# Tuning a nanobody against a cysteine-rich CPCC protein

The target was the cysteine-rich CPCC protein from Bacillales.

Target sequence: MQNLCLVCGYGQLYEPPVDERGISSDEICPCCGFHYGLDDDDIRDGMNVYEKWREDWISGGCLWFSEGRKPPEDWNPVRQLQGASGSLSENKK

Starting nanobody, numbered sequentially rather than by an antibody scheme: QVQLVESGGGLVQAEGSLRLSCLVSGDIPKFYRMGWYRQAPGKQREFVARILNAGTTFYADSVRGRFTISKDNSKKTLYLQMGSLQPEDTAVYYCRLDNGSDYWGQGTQVTVSS

Computed backbone of the complex, before any changes:
Amino acid sequence: MQNLCLVCGYGQLYEPPVDERGISSDEICPCCGFHYGLDDDDIRDGMNVYEKWREDWISGGCLWFSEGRKPPEDWNPVRQLQGASGSLSENKK
Amino acid sequence: QVQLVESGGGLVQAEGSLRLSCLVSGDIPKFYRMGWYRQAPGKQREFVARILNAGTTFYADSVRGRFTISKDNSKKTLYLQMGSLQPEDTAVYYCRLDNGSDYWGQGTQVTVSS
Repeated sequence: MQNLCLVCGYGQLYEPPVDERGISSDEICPCCGFHYGLDDDDIRDGMNVYEKWREDWISGGCLWFSEGRKPPEDWNPVRQLQGASGSLSENKK
Repeated sequence: QVQLVESGGGLVQAEGSLRLSCLVSGDIPKFYRMGWYRQAPGKQREFVARILNAGTTFYADSVRGRFTISKDNSKKTLYLQMGSLQPEDTAVYYCRLDNGSDYWGQGTQVTVSS
């Protein structure tokens, strides 16, 4: 299994974003900028934080976040979202 | 290369209001997100509010409905409008900017008297 970002579907995270015990990795996704362990800190507000972040990222133009890690060759954010749609839906809960 | 300076803190009575400002200067990146955090004496720093690049906002449950985060890109300033303040809101409030590198201001003290 690829280490998929739960927000944008980027598939080359260094670690699983959340482990089997529910502990976040502390990694920042280079694609969408979500910081696991920090940006998911307030799940008690009843909102799906990954979905809201995704919507903001999409409305902002699906831009690559990181200045230090470059996008993969032939990176396409629409294709990335489409290819990961099943996985992102399953992690919505 | 990015500097953050908070202002607007002070002493206020319970149920009062304050507006915090955070001025951003230096080499400001094109894509970033900002937020407010706070730390009361003897406690860990906690999340208060966040605003994303396209304007989406998040709030801690303890402040939802009372605080409003906003930004003015032309003034390079982040705001936190705090209403219905209570003594438990007493803390040093920190501005944060994140573009893959993490920048923090030095904080501004908010004290809410009962």

All structures and changes in binding described here were computed predictions, and none was checked by measurement.

## The CDR1 and CDR2 face

Carrying P29L, R33F and R50L, the binder was predicted to attach far less firmly than the starting design. Its P29 had only grazed target E67, but R33 in CDR1 and R50 in CDR2 had both formed salt bridges with target D39, and R33 also hydrogen-bonded to the backbone of target G33. Hydrophobic side chains could supply none of those bonds, and no reliable bound structure emerged. The three effects could not be separated, and the starting sequence remained the working design.

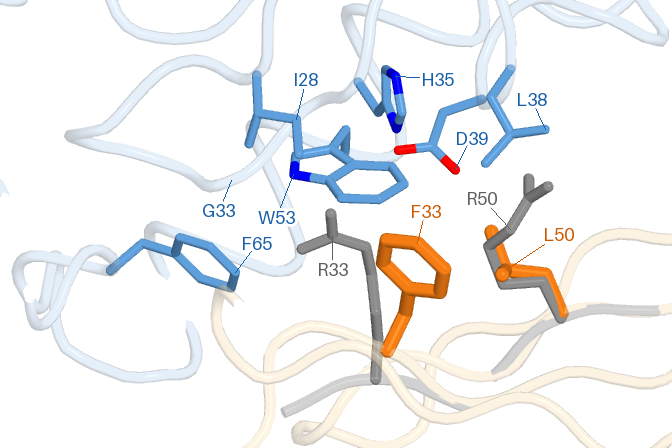
R33F and R50L laid onto the earlier pose, with old side chains in gray, new ones in orange, and target residues including G33, D39 and W53 in blue. These views use one predicted model apiece and draw its polar contacts as dashes; some don't hold up in repeat predictions, and the text doesn't count them.

As far as predicted binding went, T56H in CDR2 was highly detrimental. The binder's threonine had rested against target D56 and hydrogen-bonded to it through both backbone and side chain. With histidine, the complex could not be modelled with confidence. The larger ring probably could not reproduce the close fit of a small hydroxyl group, and threonine stayed.

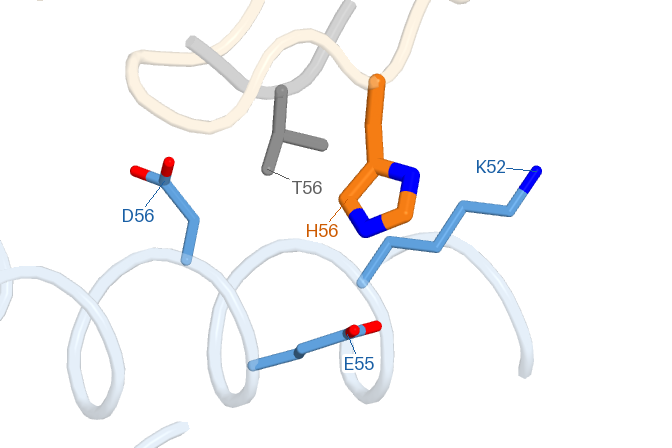
T56H beside target K52, E55 and D56.

All told, the Y59F variant bound about the same as the working design in the prediction. The binder's Y59, in CDR2, had only brushed target D42, and phenylalanine made no lasting contact, so the hydroxyl seemed dispensable. A hydrogen bond appeared between the backbone of binder N53 and target D56, but it brought no evident gain, and the replacement was not kept.

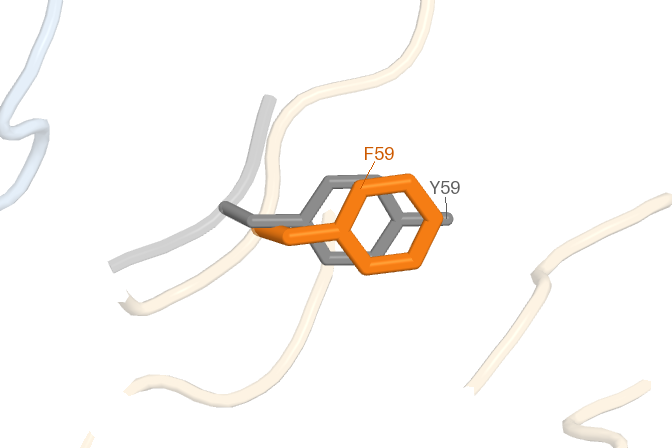
Y59F, with no target residue close enough to be drawn.

## CDR3 and its neighbouring loops

D98S in the binder's CDR3 was expected to lower affinity. The aspartate had made only glancing contact with target H35, yet the serine variant had no dependable placement on the target. So slight a contact did not explain the loss. The working design kept D98.

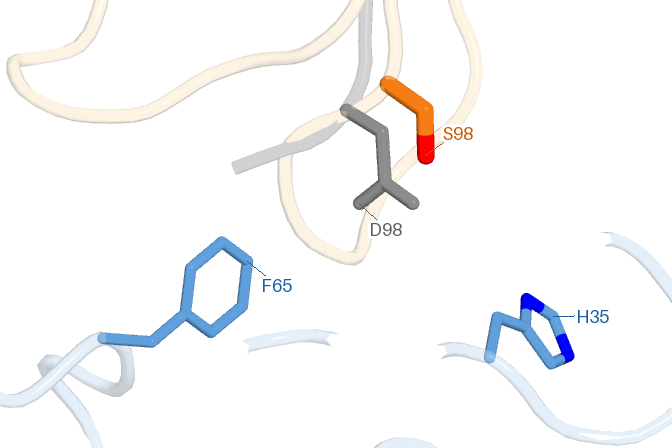
D98S near target H35 and F65.

What L52E, F58M and G100L did together was sharply reduce predicted binding. In CDR2, L52 had lain against target W53 and D56, and F58 against target V49 and K52, while G100 in CDR3 had just reached target I28 and F65. The variant gave no convincing complex and was dropped. Putting a negative charge beside target D56 was a plausible cause, though this design could not isolate it.

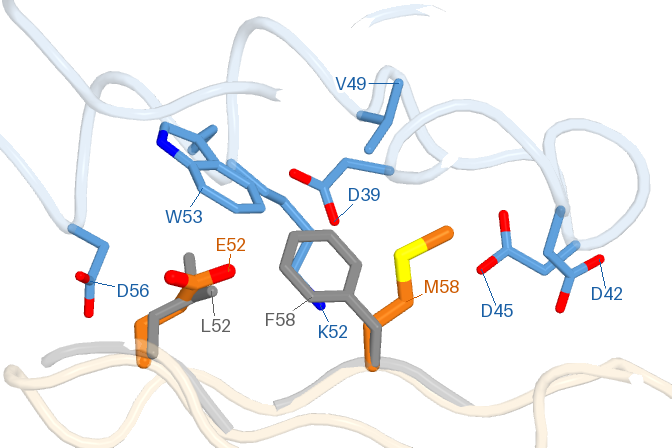
F58M and L52E laid onto the earlier pose, near target V49, K52, W53 and D56.

## Around the target's D39 and D42

Modelling Y59N suggested essentially unchanged binding. The tyrosine's faint contact with target D42 disappeared, and asparagine found no regular partner. Since both an aromatic and a small polar replacement were tolerated, binder position 59 appeared to contribute little. The working design did not change.

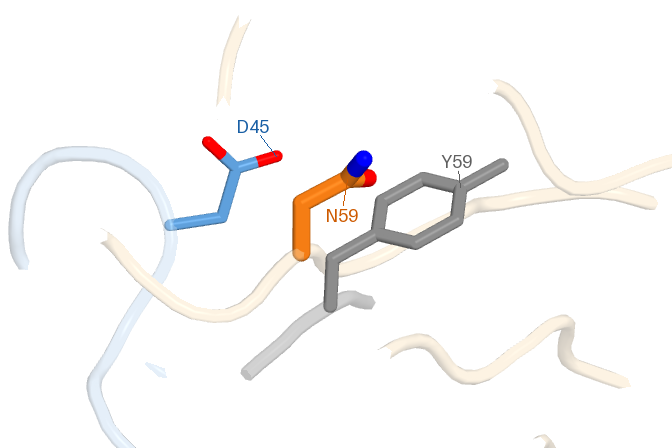
Y59N with target D45.

With R33Q, N53I and A54P, the binder was predicted to hold the target far less firmly. Glutamine lacked the charge behind R33's salt bridge to target D39, and proline lacked the amide hydrogen that A54's backbone could offer target D56. Binder N53 had only skimmed that same D56. Either lost bond might have mattered, but there was no trustworthy structure to inspect, and all three replacements were discarded.

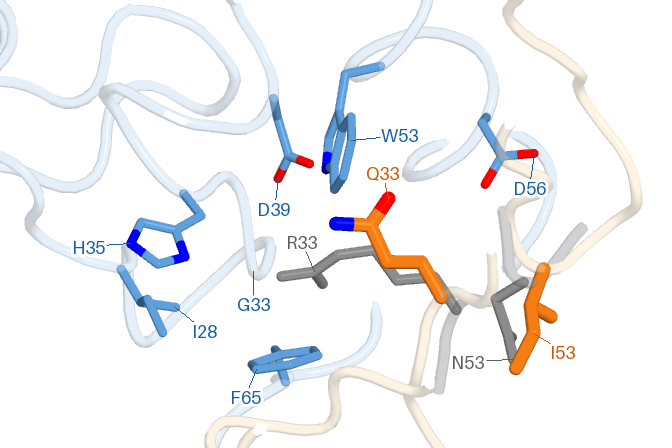
R33Q and N53I laid onto the earlier pose, near target G33, D39, W53 and D56.

For predicted binding, R50M in CDR2 was beneficial, and it became part of the working design. The binder gave up the arginine's salt bridge to target D39, while methionine settled against target W53. Binder Y37, in the framework, also gained a hydrogen bond to target D42.

Burying a charge means stripping away its water, a cost that a salt bridge does not always repay. With binder R33 already paired with target D39, a flexible nonpolar chain may have been a better use of the space beside the tryptophan. Leucine had appeared here in an unsuccessful design, but that design had also lost R33.

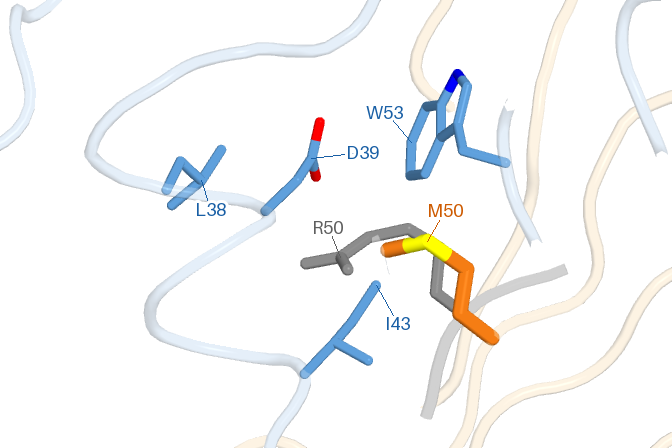
R50M among target L38, D39, I43 and W53.

## The hydrophobic surfaces at W53 and L63 of the target

Overall, the L52T variant bound far more weakly in the prediction than the working design, which now carried M50. The binder's leucine had covered target W53 and D56, whereas threonine yielded no well-defined complex. Shorter and more polar, it probably could not cover the tryptophan ring as leucine had. Leucine was retained.

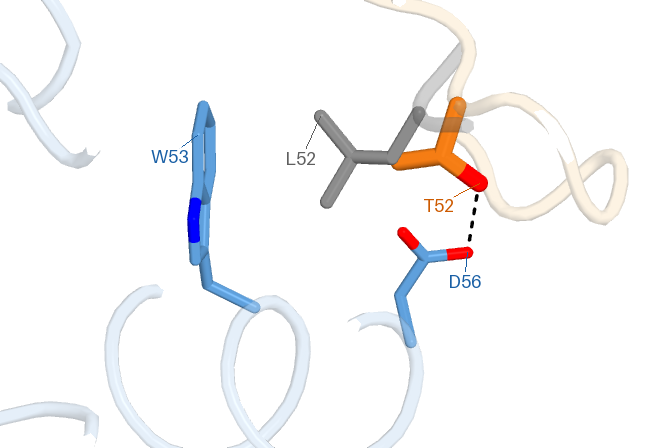
L52T facing target W53 and D56.

F58L in the binder was expected to reduce affinity. In the working design, this CDR2 phenylalanine touched target I43, D45, V49, K52 and W53, but leucine reached only K52. Binder R96 gained contact with target L38 and a salt bridge to target D39, which apparently did not make up for the loss of the broad ring. Phenylalanine stayed.

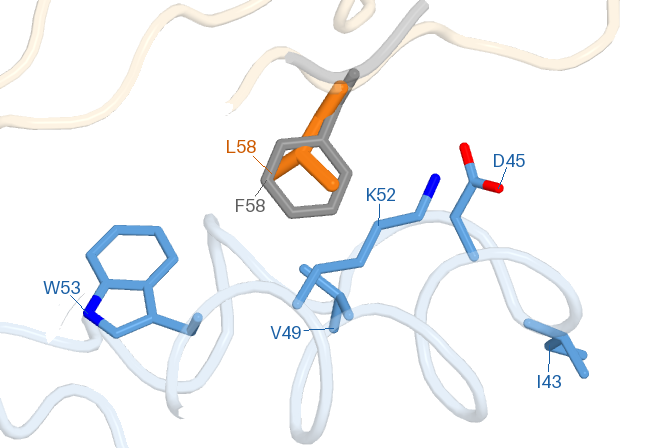
F58L with target I43, D45, V49, K52 and W53.

What F31I did, basically, was boost predicted binding. The CDR1 phenylalanine had leaned on target L63 alone, while isoleucine kept that contact and added target F65. The compact, branched side chain seemed to fit this hydrophobic loop better than a flat ring, despite being smaller. F31I joined R50M in the working design.

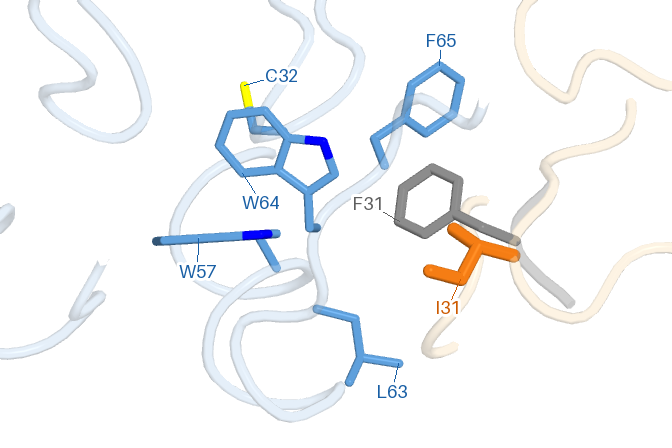
F31I near target L63, W64 and F65.

## The edge at the target's L38

Modelling R96W in CDR3 suggested much poorer binding. In the working design the arginine made only marginal contact with target L38, and the tryptophan variant could not be placed reliably. That contact alone did not account for so large a drop. The rigid ring may have been hard to accommodate, or the positive charge may have been useful near an acidic stretch of the target. R96 was kept.

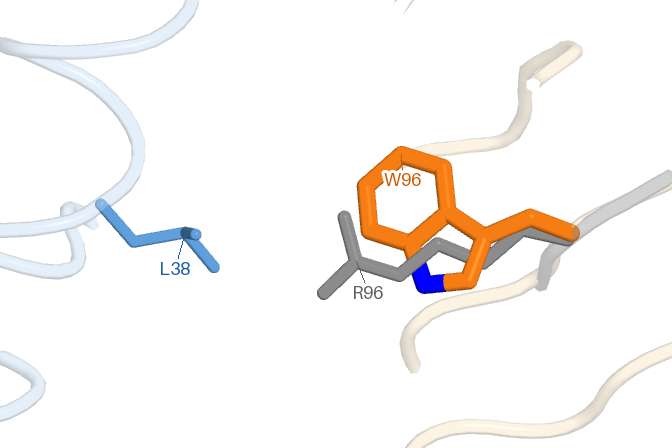
R96W laid onto the earlier pose, beside target L38.

## The loop around the target's D56

Carrying L52E, the binder was predicted to attach far less firmly, and the design was set aside. Leucine's contacts with target W53 and D56 gave way to an uncertain binding mode. This time the replacement stood alone, so it was sufficient for the loss. Together with L52T, it suggested that the site needed a nonpolar side chain, with repulsion from target D56 a likely extra penalty for glutamate.

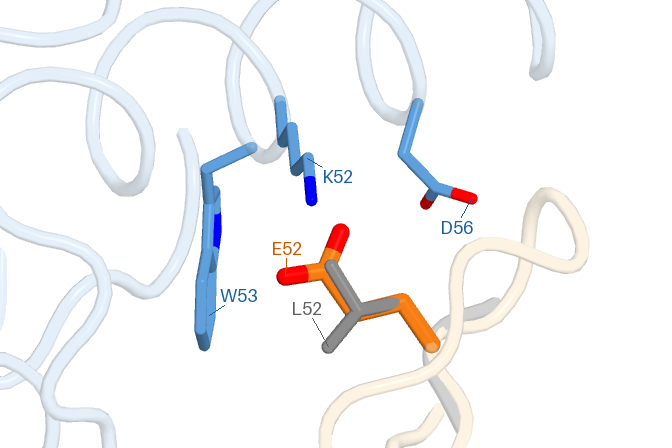
L52E laid onto the earlier pose, with target K52, W53 and D56.

In terms of computed binding, N53K in CDR2 was strongly detrimental. In the working design, the backbone of N53 hydrogen-bonded to target D56, while the lysine variant had no credible bound arrangement. Lysine might have looked attractive near an aspartate, but the existing bond depended on where the main chain lay. Asparagine may have helped to shape that turn, and it stayed in place.

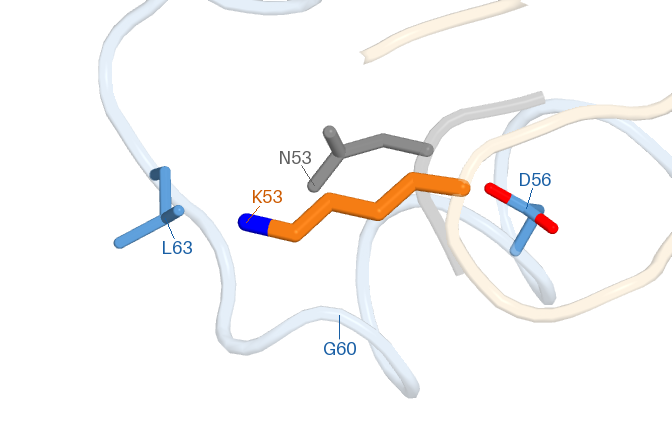
N53K near target D56, G60 and L63.

On balance, the G55S variant was predicted to bind more weakly and was not adopted. Glycine and serine at this CDR2 position made the same backbone hydrogen bond to target D56, so the contacts offered no explanation. One possibility was that the turn required backbone angles that serine adopts less readily.

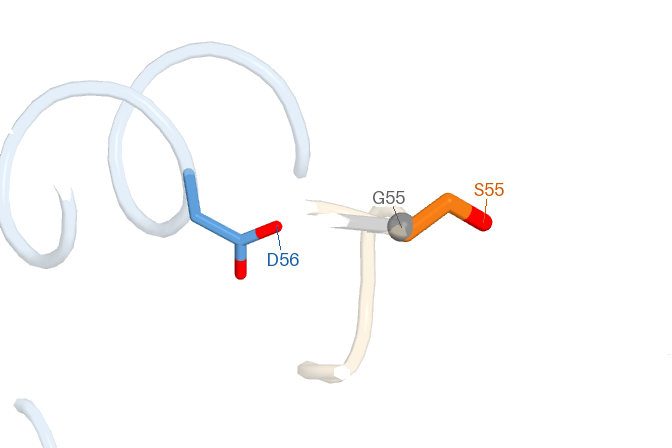
G55S beside target D56.

Together, K30R, G55N and N99S were expected to raise affinity, and all three entered the working design. In CDR1, K30 had lacked a stable partner, whereas arginine hydrogen-bonded to the backbone of target W64. Binder N55 preserved the backbone bond to target D56, and S99 in CDR3 only grazed target F65, as the asparagine had. Binder Y37 also came to rest against target D42.

The arginine's new bond was the most visible gain, but no design tested it alone. Asparagine adopts glycine-like backbone angles more easily than serine does, which could have reconciled this result with G55S. Equally, the other replacements could have masked a cost at position 55.

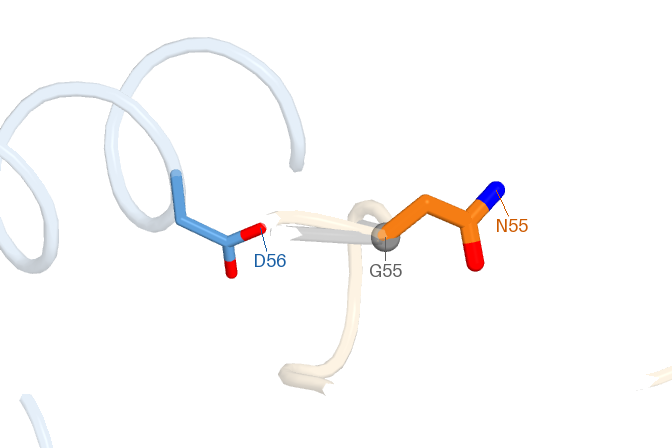
G55N beside target D56.

The combined effect of A54Y, F58Y and G100L was to cut predicted binding sharply. Binder Y54 kept its backbone bond and packing with target D56, but touched target G60 instead of S59. Y58 held only target K52, losing the phenylalanine's contacts with I43, V49 and W53. L100 brushed target I28 where glycine had brushed F65.

The whole binder also shifted. Its I31 left target L63, its R33 lost the bond to target G33, and its F47 left target D42. New contacts formed between binder R33 and target D39 and between binder L52 and target K52, along with a salt bridge from binder R96 to target D41. The added bulk may have pushed the binder into a poorer fit, though no single replacement could be blamed. None was kept.

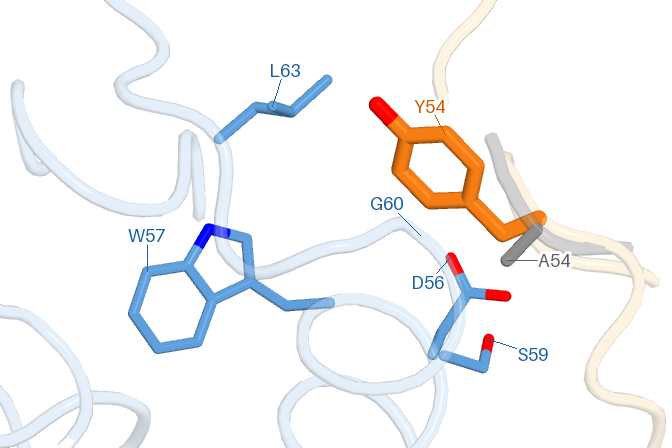
A54Y near target D56, S59 and G60.

Modelling L52E, N53V and T56N suggested far poorer binding. All three original CDR2 residues had engaged target D56: L52 by packing, N53 through its backbone, and T56 through both backbone and hydroxyl. L52 had also covered target W53. No dependable complex emerged, and the design was dropped. L52E had already been very damaging alone, so little could be learned about the other two replacements.

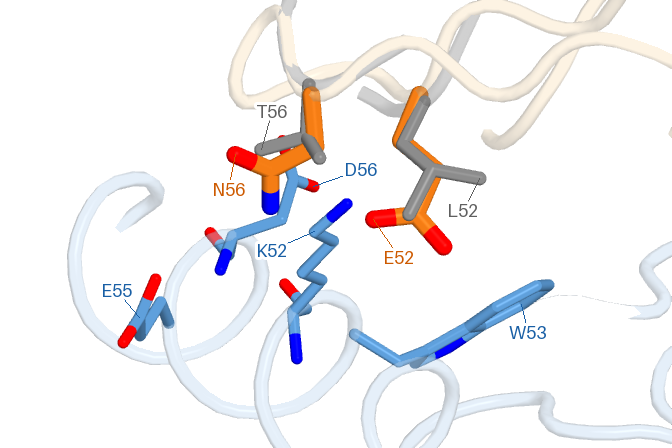
L52E and T56N laid onto the earlier pose, with target K52, W53, E55 and D56.

## The whole interface

The best design overall carried K30R, F31I, R50M, G55N and N99S. It was predicted to bind far better than the starting nanobody, with moderate confidence in the modelled interface.

Final sequence: QVQLVESGGGLVQAEGSLRLSCLVSGDIPRIYRMGWYRQAPGKQREFVAMILNANTTFYADSVRGRFTISKDNSKKTLYLQMGSLQPEDTAVYYCRLDSGSDYWGQGTQVTVSS

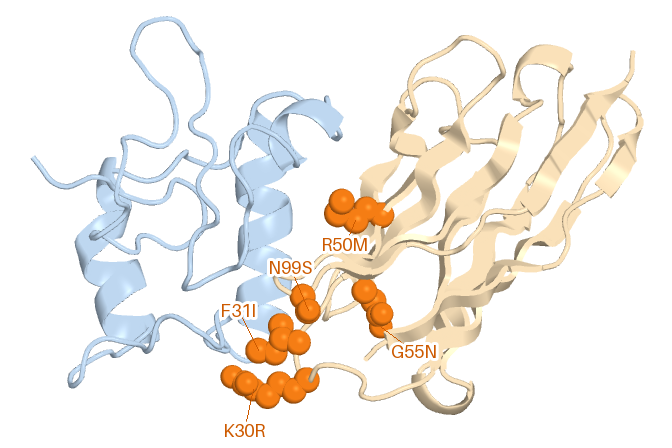
The final complex, with the target in pale blue, the binder in pale orange and the side chains that differ from the start as orange spheres.

The predictions favored a binder whose CDR2 cradled target D56 with backbone hydrogen bonds from positions 53 to 56 and the hydroxyl of T56. Next to that polar anchor, they favored nonpolar cover for target W53 and its neighbours, from a flexible methionine at binder position 50, leucine at 52 and a phenylalanine ring at 58.

In CDR1, the preferred design placed a branched isoleucine at 31 against target L63 and F65, an arginine at 33 against target D39 and G33, and an arginine at 30 within reach of the backbone of target W64. The binder's framework residues Y37 and F47 supported the interface at target D42.

The predictions argued against polar or acidic residues at binder position 52, lysine at 53, serine at 55, histidine at 56 and the smaller leucine at 58. They also favored keeping R96 and D98 in CDR3 despite their faint contacts, while position 59 tolerated both replacements tried. Extra salt bridges were no guarantee of better predicted binding, and the target appeared to reward a close hydrophobic fit around an undisturbed set of hydrogen bonds.